The site on this DUF6916 domain-containing protein from Nitrospirillum amazonense posed a problem of mixed chemistry. Its strands and loops presented aromatic and aliphatic side chains among amides and charged groups, so a binder had to cover nonpolar surface without stranding polar atoms away from water. The starting design was a helical minibinder of 84 residues. All structures and binding effects described here were computed, and none was measured.

Target sequence: MLGELKAEHFLPLIDQDFTVTYPDYQETLKLYEIEHGKKSVAPGRFRDPFSLFFNGSDPERVLNQQIHPVTHPTLGTLEIFLVPLGRNENGTFYYQAVFS

Starting binder sequence: MLTLVQRLLLFAYRREGVTIEEVARLLGADEADVARVAEEYAEDESIEELALLFDRVVEAGEVTDPEERAELTELIAGYINSAR

Modelled complex:
């Protein structure tokens, strides 16, 4: 369950590839940073907040800000809301997934 | 009357069980206005509807300050990934 994952589940996966797959498109996301939350505390929080940061591999197509099927061999497929943050110097995009 | 941003936050806070009084205090809004808008939304609004409302807020350009936009994004994205 996505809501049961903690930052420690992703720590061993830093620098590994995650895949977003659609029938006619695939993007590879490399997890490069995990950040523990510094944001305003919202009422009703269920776990310690953290963020995952991913580098994409495709400089020509950005993943929209929406829920995506993100797959890793260890975790299976997770339905993760990804936020595109901007473009890297090499033209690829980077993304944030917030968990709180 | 509540702005789109305030409606988005009301939607998210109510899903987490925050009382109308507390929502009004958090938003800096009139409690009667918050209560009225809360009646417009079903109590069991889906997470997909929250994500769509968030897209509308971004597209409407109601939050122009980059820091405020980032904070709103973190709050709402976190709720979306945490709703289980």
């Amino acid at each position: 369950m996505l809501g049961e994952l903690k930052a420690e589940h992703f720590l061993p996966l830093i620098d590994q590839d995650f895949t977003v797959t659609y029938p006619d498109y695939q993007e590879t996301l490399k997890l490069y940073e995990i950040e523990h939350g510094k944001k305003s505390v919202a009422p009703g929080r269920f776990r310690d907040p953290f963020s995952l940061f991913f580098n994409g591999s495709d400089p020509e197509r950005v993943l929209n800000q929406q829920i995506h099927p993100v797959t890793h061999p260890t975790l299976g497929t997770l339905e993760i809301f990804l936020v595109p943050l901007g473009r890297n110097e090499n033209g690829t995009f980077y993304y944030q997934a917030v968990f709180s | 009357m509540l702005t789109l941003v305030q409606r988005l936050l009301l939607f998210a806070y109510r899903r987490e069980g925050v009382t109308i009084e507390e929502v009004a205090r958090l938003l800096g809004a009139d409690e009667a206005d918050v209560a009225r808008v809360a009646e417009e939304y079903a109590e069991d609004e889906s997470i997909e509807e929250l994500a769509l409302l968030f897209d509308r807020v971004v597209e409407a350009g109601e939050v122009t300050d980059p820091e405020e936009r980032a904070e709103l994004t973190e709050l709402i994205a976190g709720y979306i990934n945490s709703a289980r």

The starting design had no reliably modelled position on the target and served as the initial running best. Every swap below refers to a binder residue.

Candidate 1 carried N81->Q, in helix 5, and was inferior to the start by the score. The swap lengthened an amide side chain by one methylene. Neither design docked convincingly, so no contact could explain the difference.

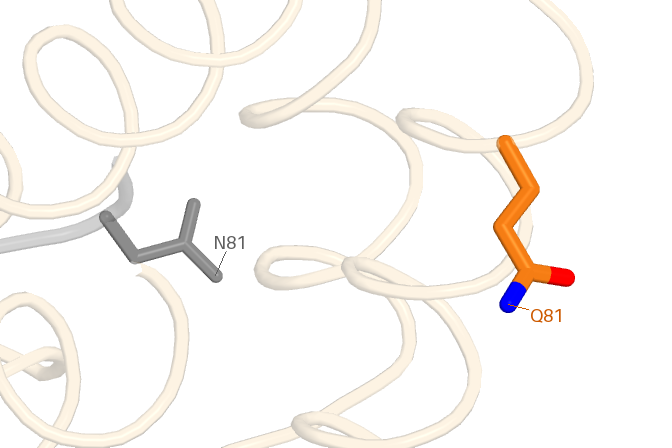
Binder swap N81->Q, with the old binder laid onto the new pose, the old side chain gray and the new one orange; target residues, blue in the close-ups, are too distant to be drawn here. In every panel, a dashed line is a polar contact in that particular model; the discussion ignores those that don't recur across predictions.

With N81->M, candidate 2, the modelled interface deteriorated. A flexible, nonpolar thioether replaced the amide, but the binder's placement remained uncertain and offered no structural explanation.

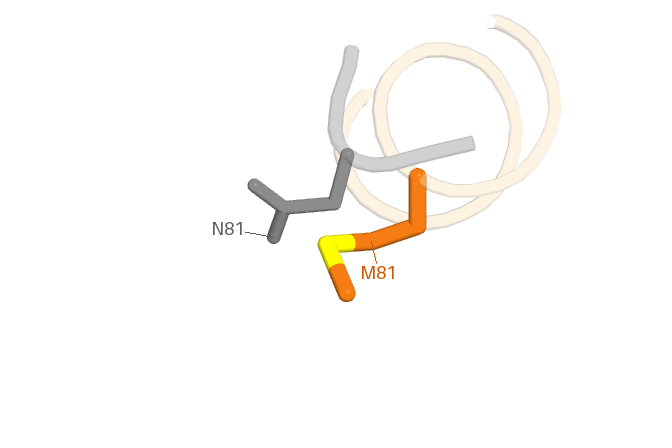
Binder swap N81->M, with the old binder laid onto the new pose and no target residue near enough to draw.

Candidate 3 introduced I80->P in helix 5, which was predicted to be deleterious. Proline lacks a backbone NH and may have disturbed the helix, although no dependable pose was available to support that inference.

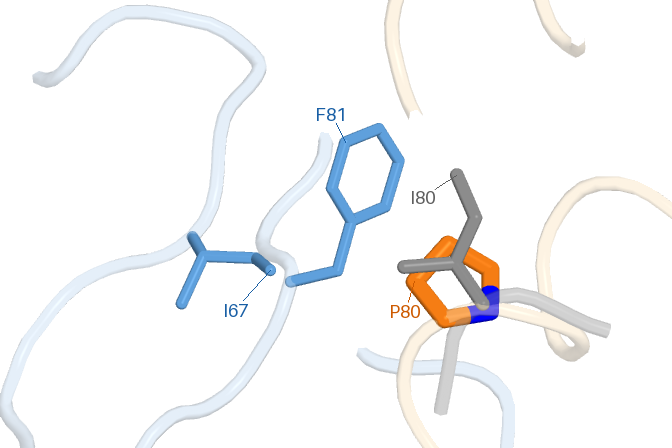
Binder swap I80->P with target I67 and F81.

In candidate 4, D55->N in helix 4 produced a large increase in predicted affinity. The binder now adopted a well-defined pose, with N55 hydrogen bonding to target Q65, including its backbone. Asparagine is about the size of aspartate but is neutral and can donate hydrogen bonds as well as accept them, which probably suited this uncharged partner. The candidate became the running best.

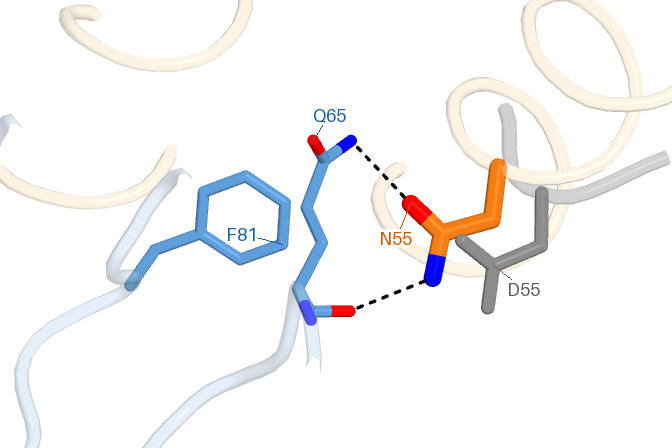
Binder swap D55->N with target Q65 and F81.

Candidate 5 applied N81->Q to the N55 design, and the modelled interface improved. Binder N81 had rested against target L2, F81 and F99 and hydrogen bonded to the backbone of F81 and V98. Q81 instead bonded to the backbone of target E79 and F81 and lay against V98 and F99, so its extra length apparently gave a better fit along the strand. Elsewhere, binder E71 gained a salt bridge to target K38, while binder S82 lost its bond to the target S100 backbone. A swap that had been unfavorable in the start was thus carried forward once the binder had a defined pose.

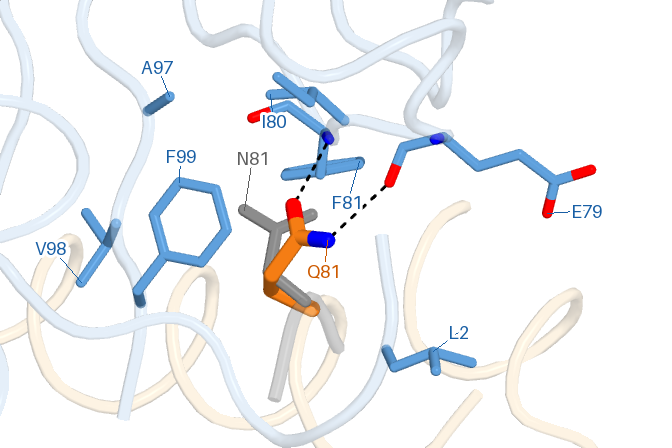
Binder swap N81->Q with target L2, E79, I80, F81, A97, V98 and F99.

Candidate 6, E59->Q/E74->H, was far inferior to the running best by the score. Binder E59, in helix 4, had made no persistent contact, and E74, in helix 5, had only grazed target G37, K38, P49, S51, Q96 and V98. With both carboxylates removed, the pose became uncertain, and the loss could not be assigned to either swap.

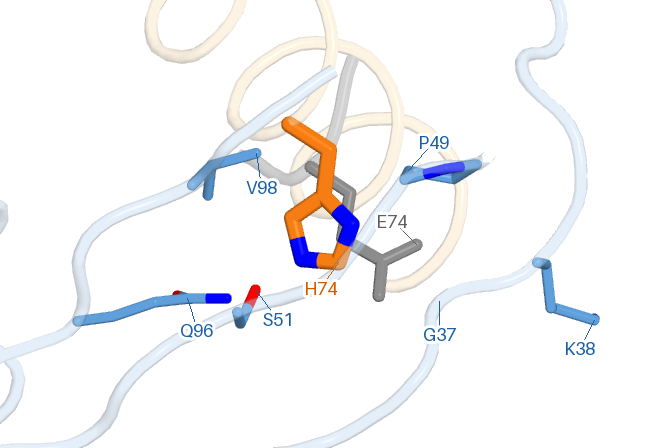
Binder swap E74->H with target G37, K38, P49, S51, Q96 and V98.

Predicted affinity fell sharply with V18->K/E74->H, candidate 7. Binder V18, in a loop, had lightly brushed target P43. Lysine put a long, charged side chain in its place while histidine again replaced E74, and the pair left no reliable pose to interpret.

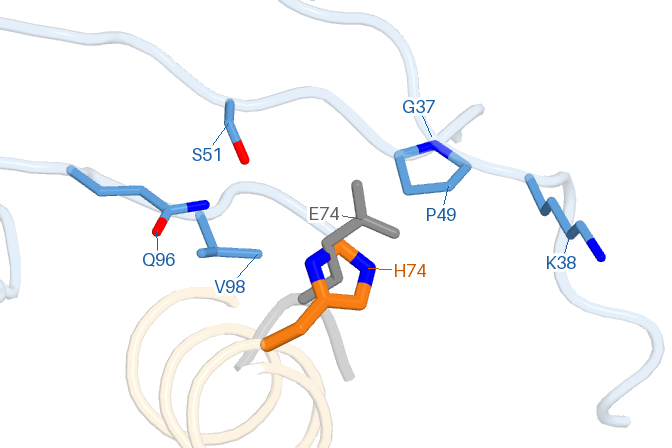
Binder swap E74->H, made alongside V18->K, with target G37, K38, P49, S51, Q96 and V98.

For candidate 8, L50->V/E74->H, the modelled interface deteriorated severely. Binder L50, in helix 4, had no lasting contact with the target. The smaller, β-branched valine might have weakened that helix, but the accompanying histidine and the uncertain docking left the cause open.

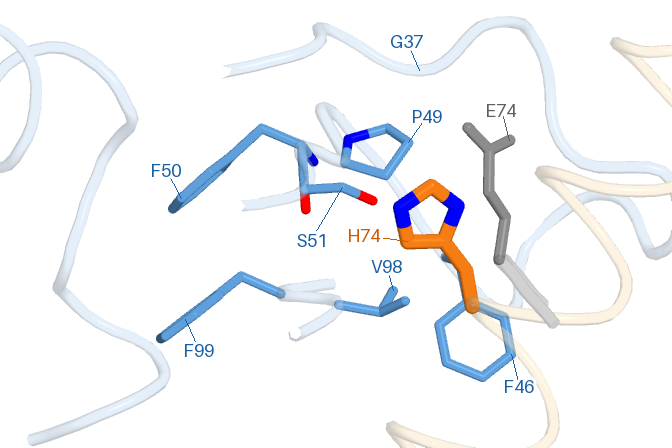
Binder swap E74->H, made alongside L50->V, with target G37, F46, P49, F50, S51, V98 and F99.

Candidate 9 combined R15->Q/E59->Q, in helices 1 and 4, and was predicted to be strongly deleterious. Neither charged residue had consistently touched the target, yet the defined pose disappeared when both became neutral amides. The contacts did not account for this.

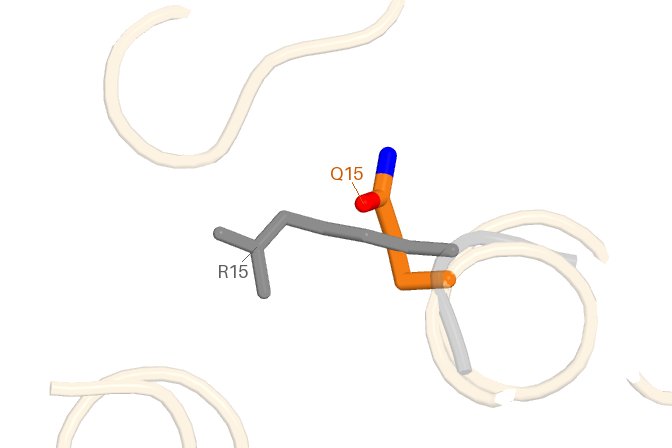
Binder swap R15->Q, with the variant laid onto the earlier design's pose and no target residue near enough to draw.

E74->D alone, in candidate 10, greatly decreased predicted affinity. The charge was retained, but the side chain that had skirted target K38, S51 and Q96 was shortened, and the binder no longer docked convincingly. Reduced reach or aspartate's lower helix propensity could have been responsible.

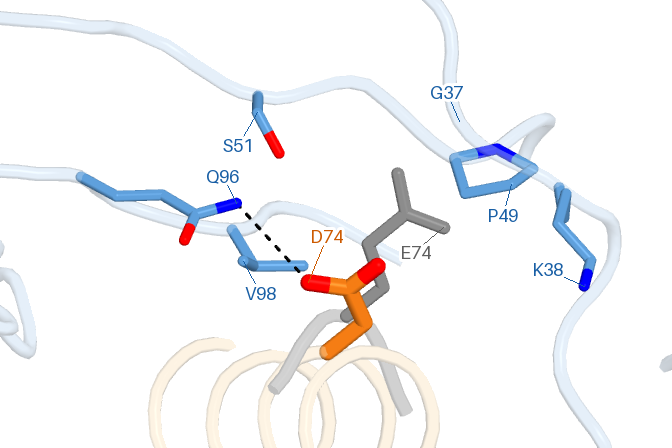
Binder swap E74->D with target G37, K38, P49, S51, Q96 and V98.

Candidate 11, with R56->G/V58->I in helix 4, was much inferior by the score. Position 56 still had no stable target contact, and I58 grazed target Q65 just as valine had. Binder I80 gained packing against target I67, but binder A12 left target F46, and salt bridges from binder E16 to target R45 and binder E67 to target K38 were lost. Glycine may have loosened the helix, although it was not tested alone.

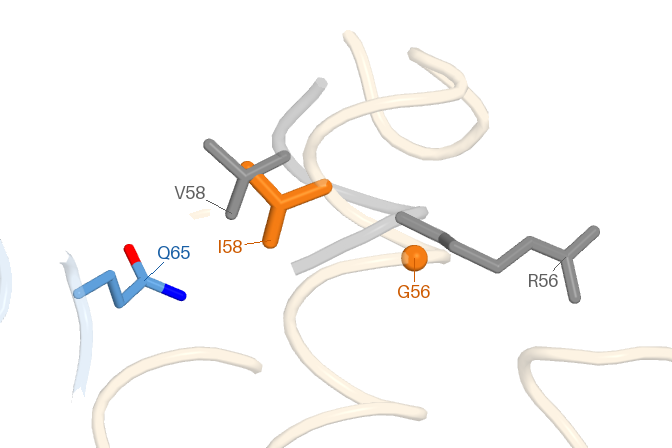
Binder swaps R56->G/V58->I with target Q65.

Candidate 12 isolated E74->H, and the modelled interface deteriorated. Where glutamate had made only glancing contacts, the imidazole settled against target P49 and V98 and hydrogen bonded to S51 and Q96. However, binder A12 lost contact with target F46, and binder E67 lost its salt bridge to target K38. The local gains seemingly did not compensate for losses elsewhere.

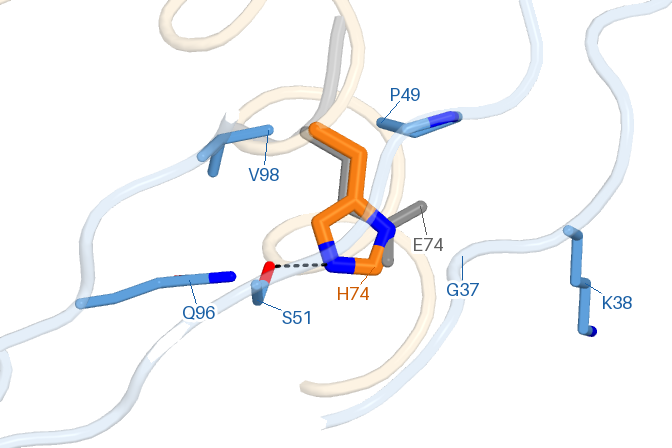
Binder swap E74->H with target G37, K38, P49, S51, Q96 and V98.

A large decrease in predicted affinity followed L26->E/E74->H in candidate 13. Position 26, in helix 2, still lay against target P43, now presenting an acid to the nonpolar ring, and H74 packed only against target V98. Binder A12, Y13 and E16 all lost contact with target F46. The result was poorer than for histidine alone, suggesting that glutamate was a poor substitute for leucine here.

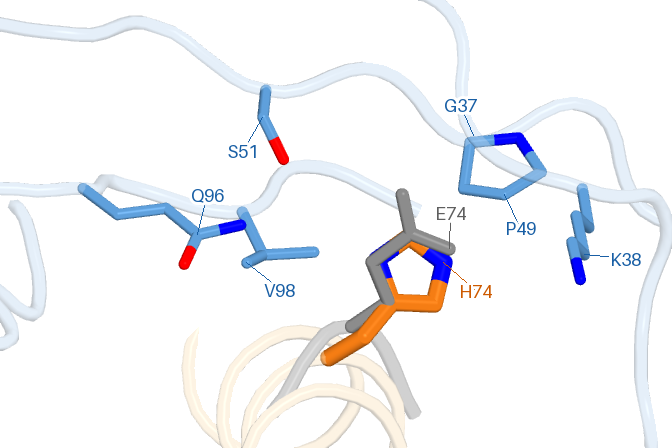
Binder swap E74->H, made alongside L26->E, with target G37, K38, P49, S51, Q96 and V98.

Candidate 14 placed E67->W/Q81->Y in helix 5, a pairing predicted to be highly deleterious. It removed both the acid that paired with target K38 and the amide that bonded to the backbone of target E79 and F81. Bulky aromatic rings would not readily reproduce those interactions, and the pose became unreliable. Either swap could have been the cause.

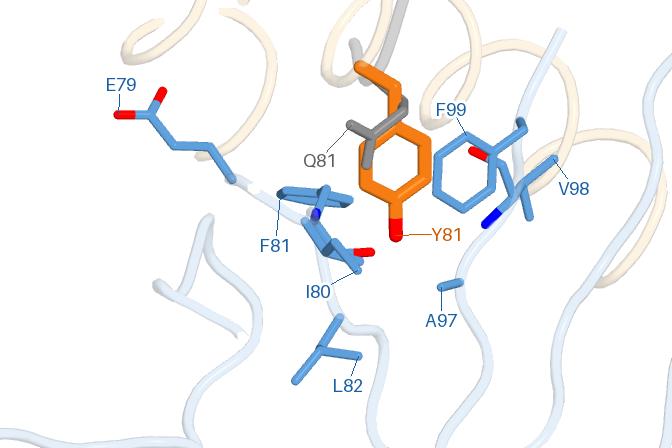
Binder swap Q81->Y, with the variant laid onto the earlier design's pose, and target E79, I80, F81, L82, A97, V98 and F99.

With L53->Y/E59->Q in helix 4, candidate 15, the modelled interface improved greatly. Q59 packed against target Q65, where glutamate had made no steady contact, while Y53, like the leucine before it, did not engage the target.

The pose also shifted. In binder helix 1, L9 met target A42, A12 met P43, and Y13 hydrogen bonded to the V41 backbone. Binder A12 and Y13 gave up target F46, and binder E16 lost its salt bridge to target R45. Because E59->Q had also appeared in two strongly unfavorable pairs, the gain could be credited only to the combination, which became the running best.

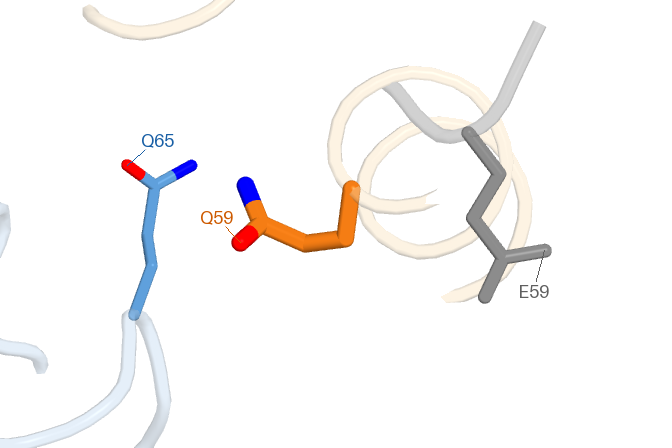
Binder swap E59->Q with target Q65, the old binder laid onto the new pose.

Candidate 16, E45->D/E74->H, was superior to that design by the score. Binder position 45, in a loop, made no lasting target contact with either acid, and H74 rested against target V98 as E74 did in the shifted pose. A neutral ring might have suited that valine in the new geometry, but the contacts did not explain the gain or separate the swaps. Both were carried forward.

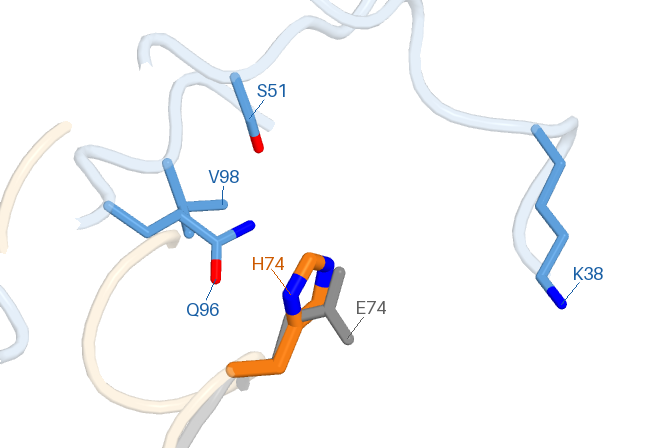
Binder swap E74->H with target K38, S51, Q96 and V98.

Candidate 17 carried Y13->H/A77->D, and predicted affinity decreased steeply. Binder Y13, in helix 1, had bonded to the target V41 backbone and covered P43, while A77, in helix 5, had nestled against target F81 and V98. Histidine shortened the first side chain, and aspartate introduced charge at a nonpolar contact. Both changes plausibly contributed to the loss of a defined pose, but neither was isolated.

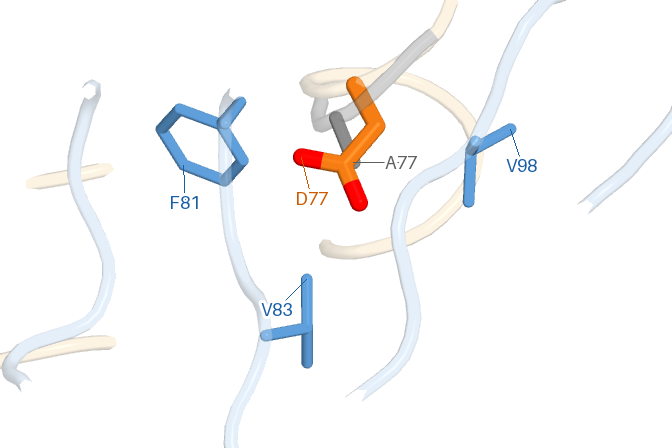
Binder swap A77->D, with the variant laid onto the earlier design's pose, and target F81, V83 and V98.

The overall best was candidate 16, which carried E45->D/L53->Y/D55->N/E59->Q/E74->H/N81->Q. It was far superior to the start by the score, and its interface was modelled with confidence.

Final binder sequence: MLTLVQRLLLFAYRREGVTIEEVARLLGADEADVARVAEEYAEDDSIEELALYFNRVVQAGEVTDPEERAELTHLIAGYIQSAR

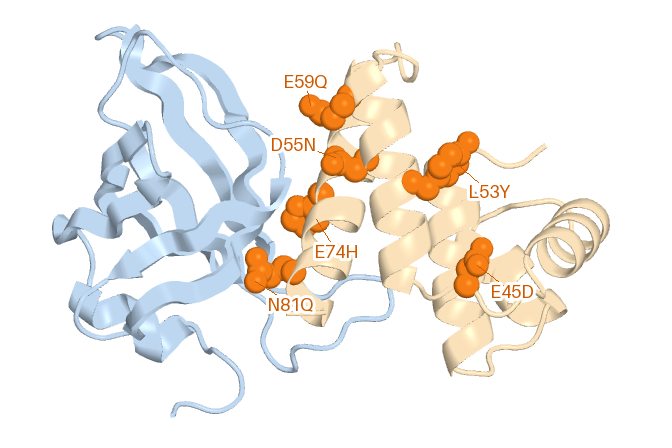
The final complex, with the target pale blue, the binder pale orange and side chains that differ from the start shown as orange spheres.

Against this target, the predictions favored neutral amides able to hydrogen bond to exposed backbone. The clearest evidence, from single swaps, supported binder N55 at target Q65 and, with N55 in place, binder Q81 at target E79 and F81. Binder Q59 added packing against target Q65, though its benefit was seen only alongside Y53.

The preferred model covered the nonpolar strand surface with uncharged side chains: binder T73 on target V83, H74 on V98, a small A77 on F81 and V98, and I80 on I67 and F81. Binder L9, A12, Y13, E16 and Y79 held the target V41–P43 loop, with both tyrosines bonding to its backbone. Binder S82 contacted target R45 and F46, and binder R84 supplied a positive charge for target E79. Most of these positions were never varied alone.

The predictions disfavored proline at binder position 80, aspartate at 74, and methionine at 81 in the starting design. They also disfavored combinations that put acids on nonpolar contacts at 26 or 77, glycine in helix 4, or aromatic rings at 67 and 81. Histidine at 74 was favored only in the shifted pose and together with D45, so additional local contacts alone were no guarantee of higher predicted affinity.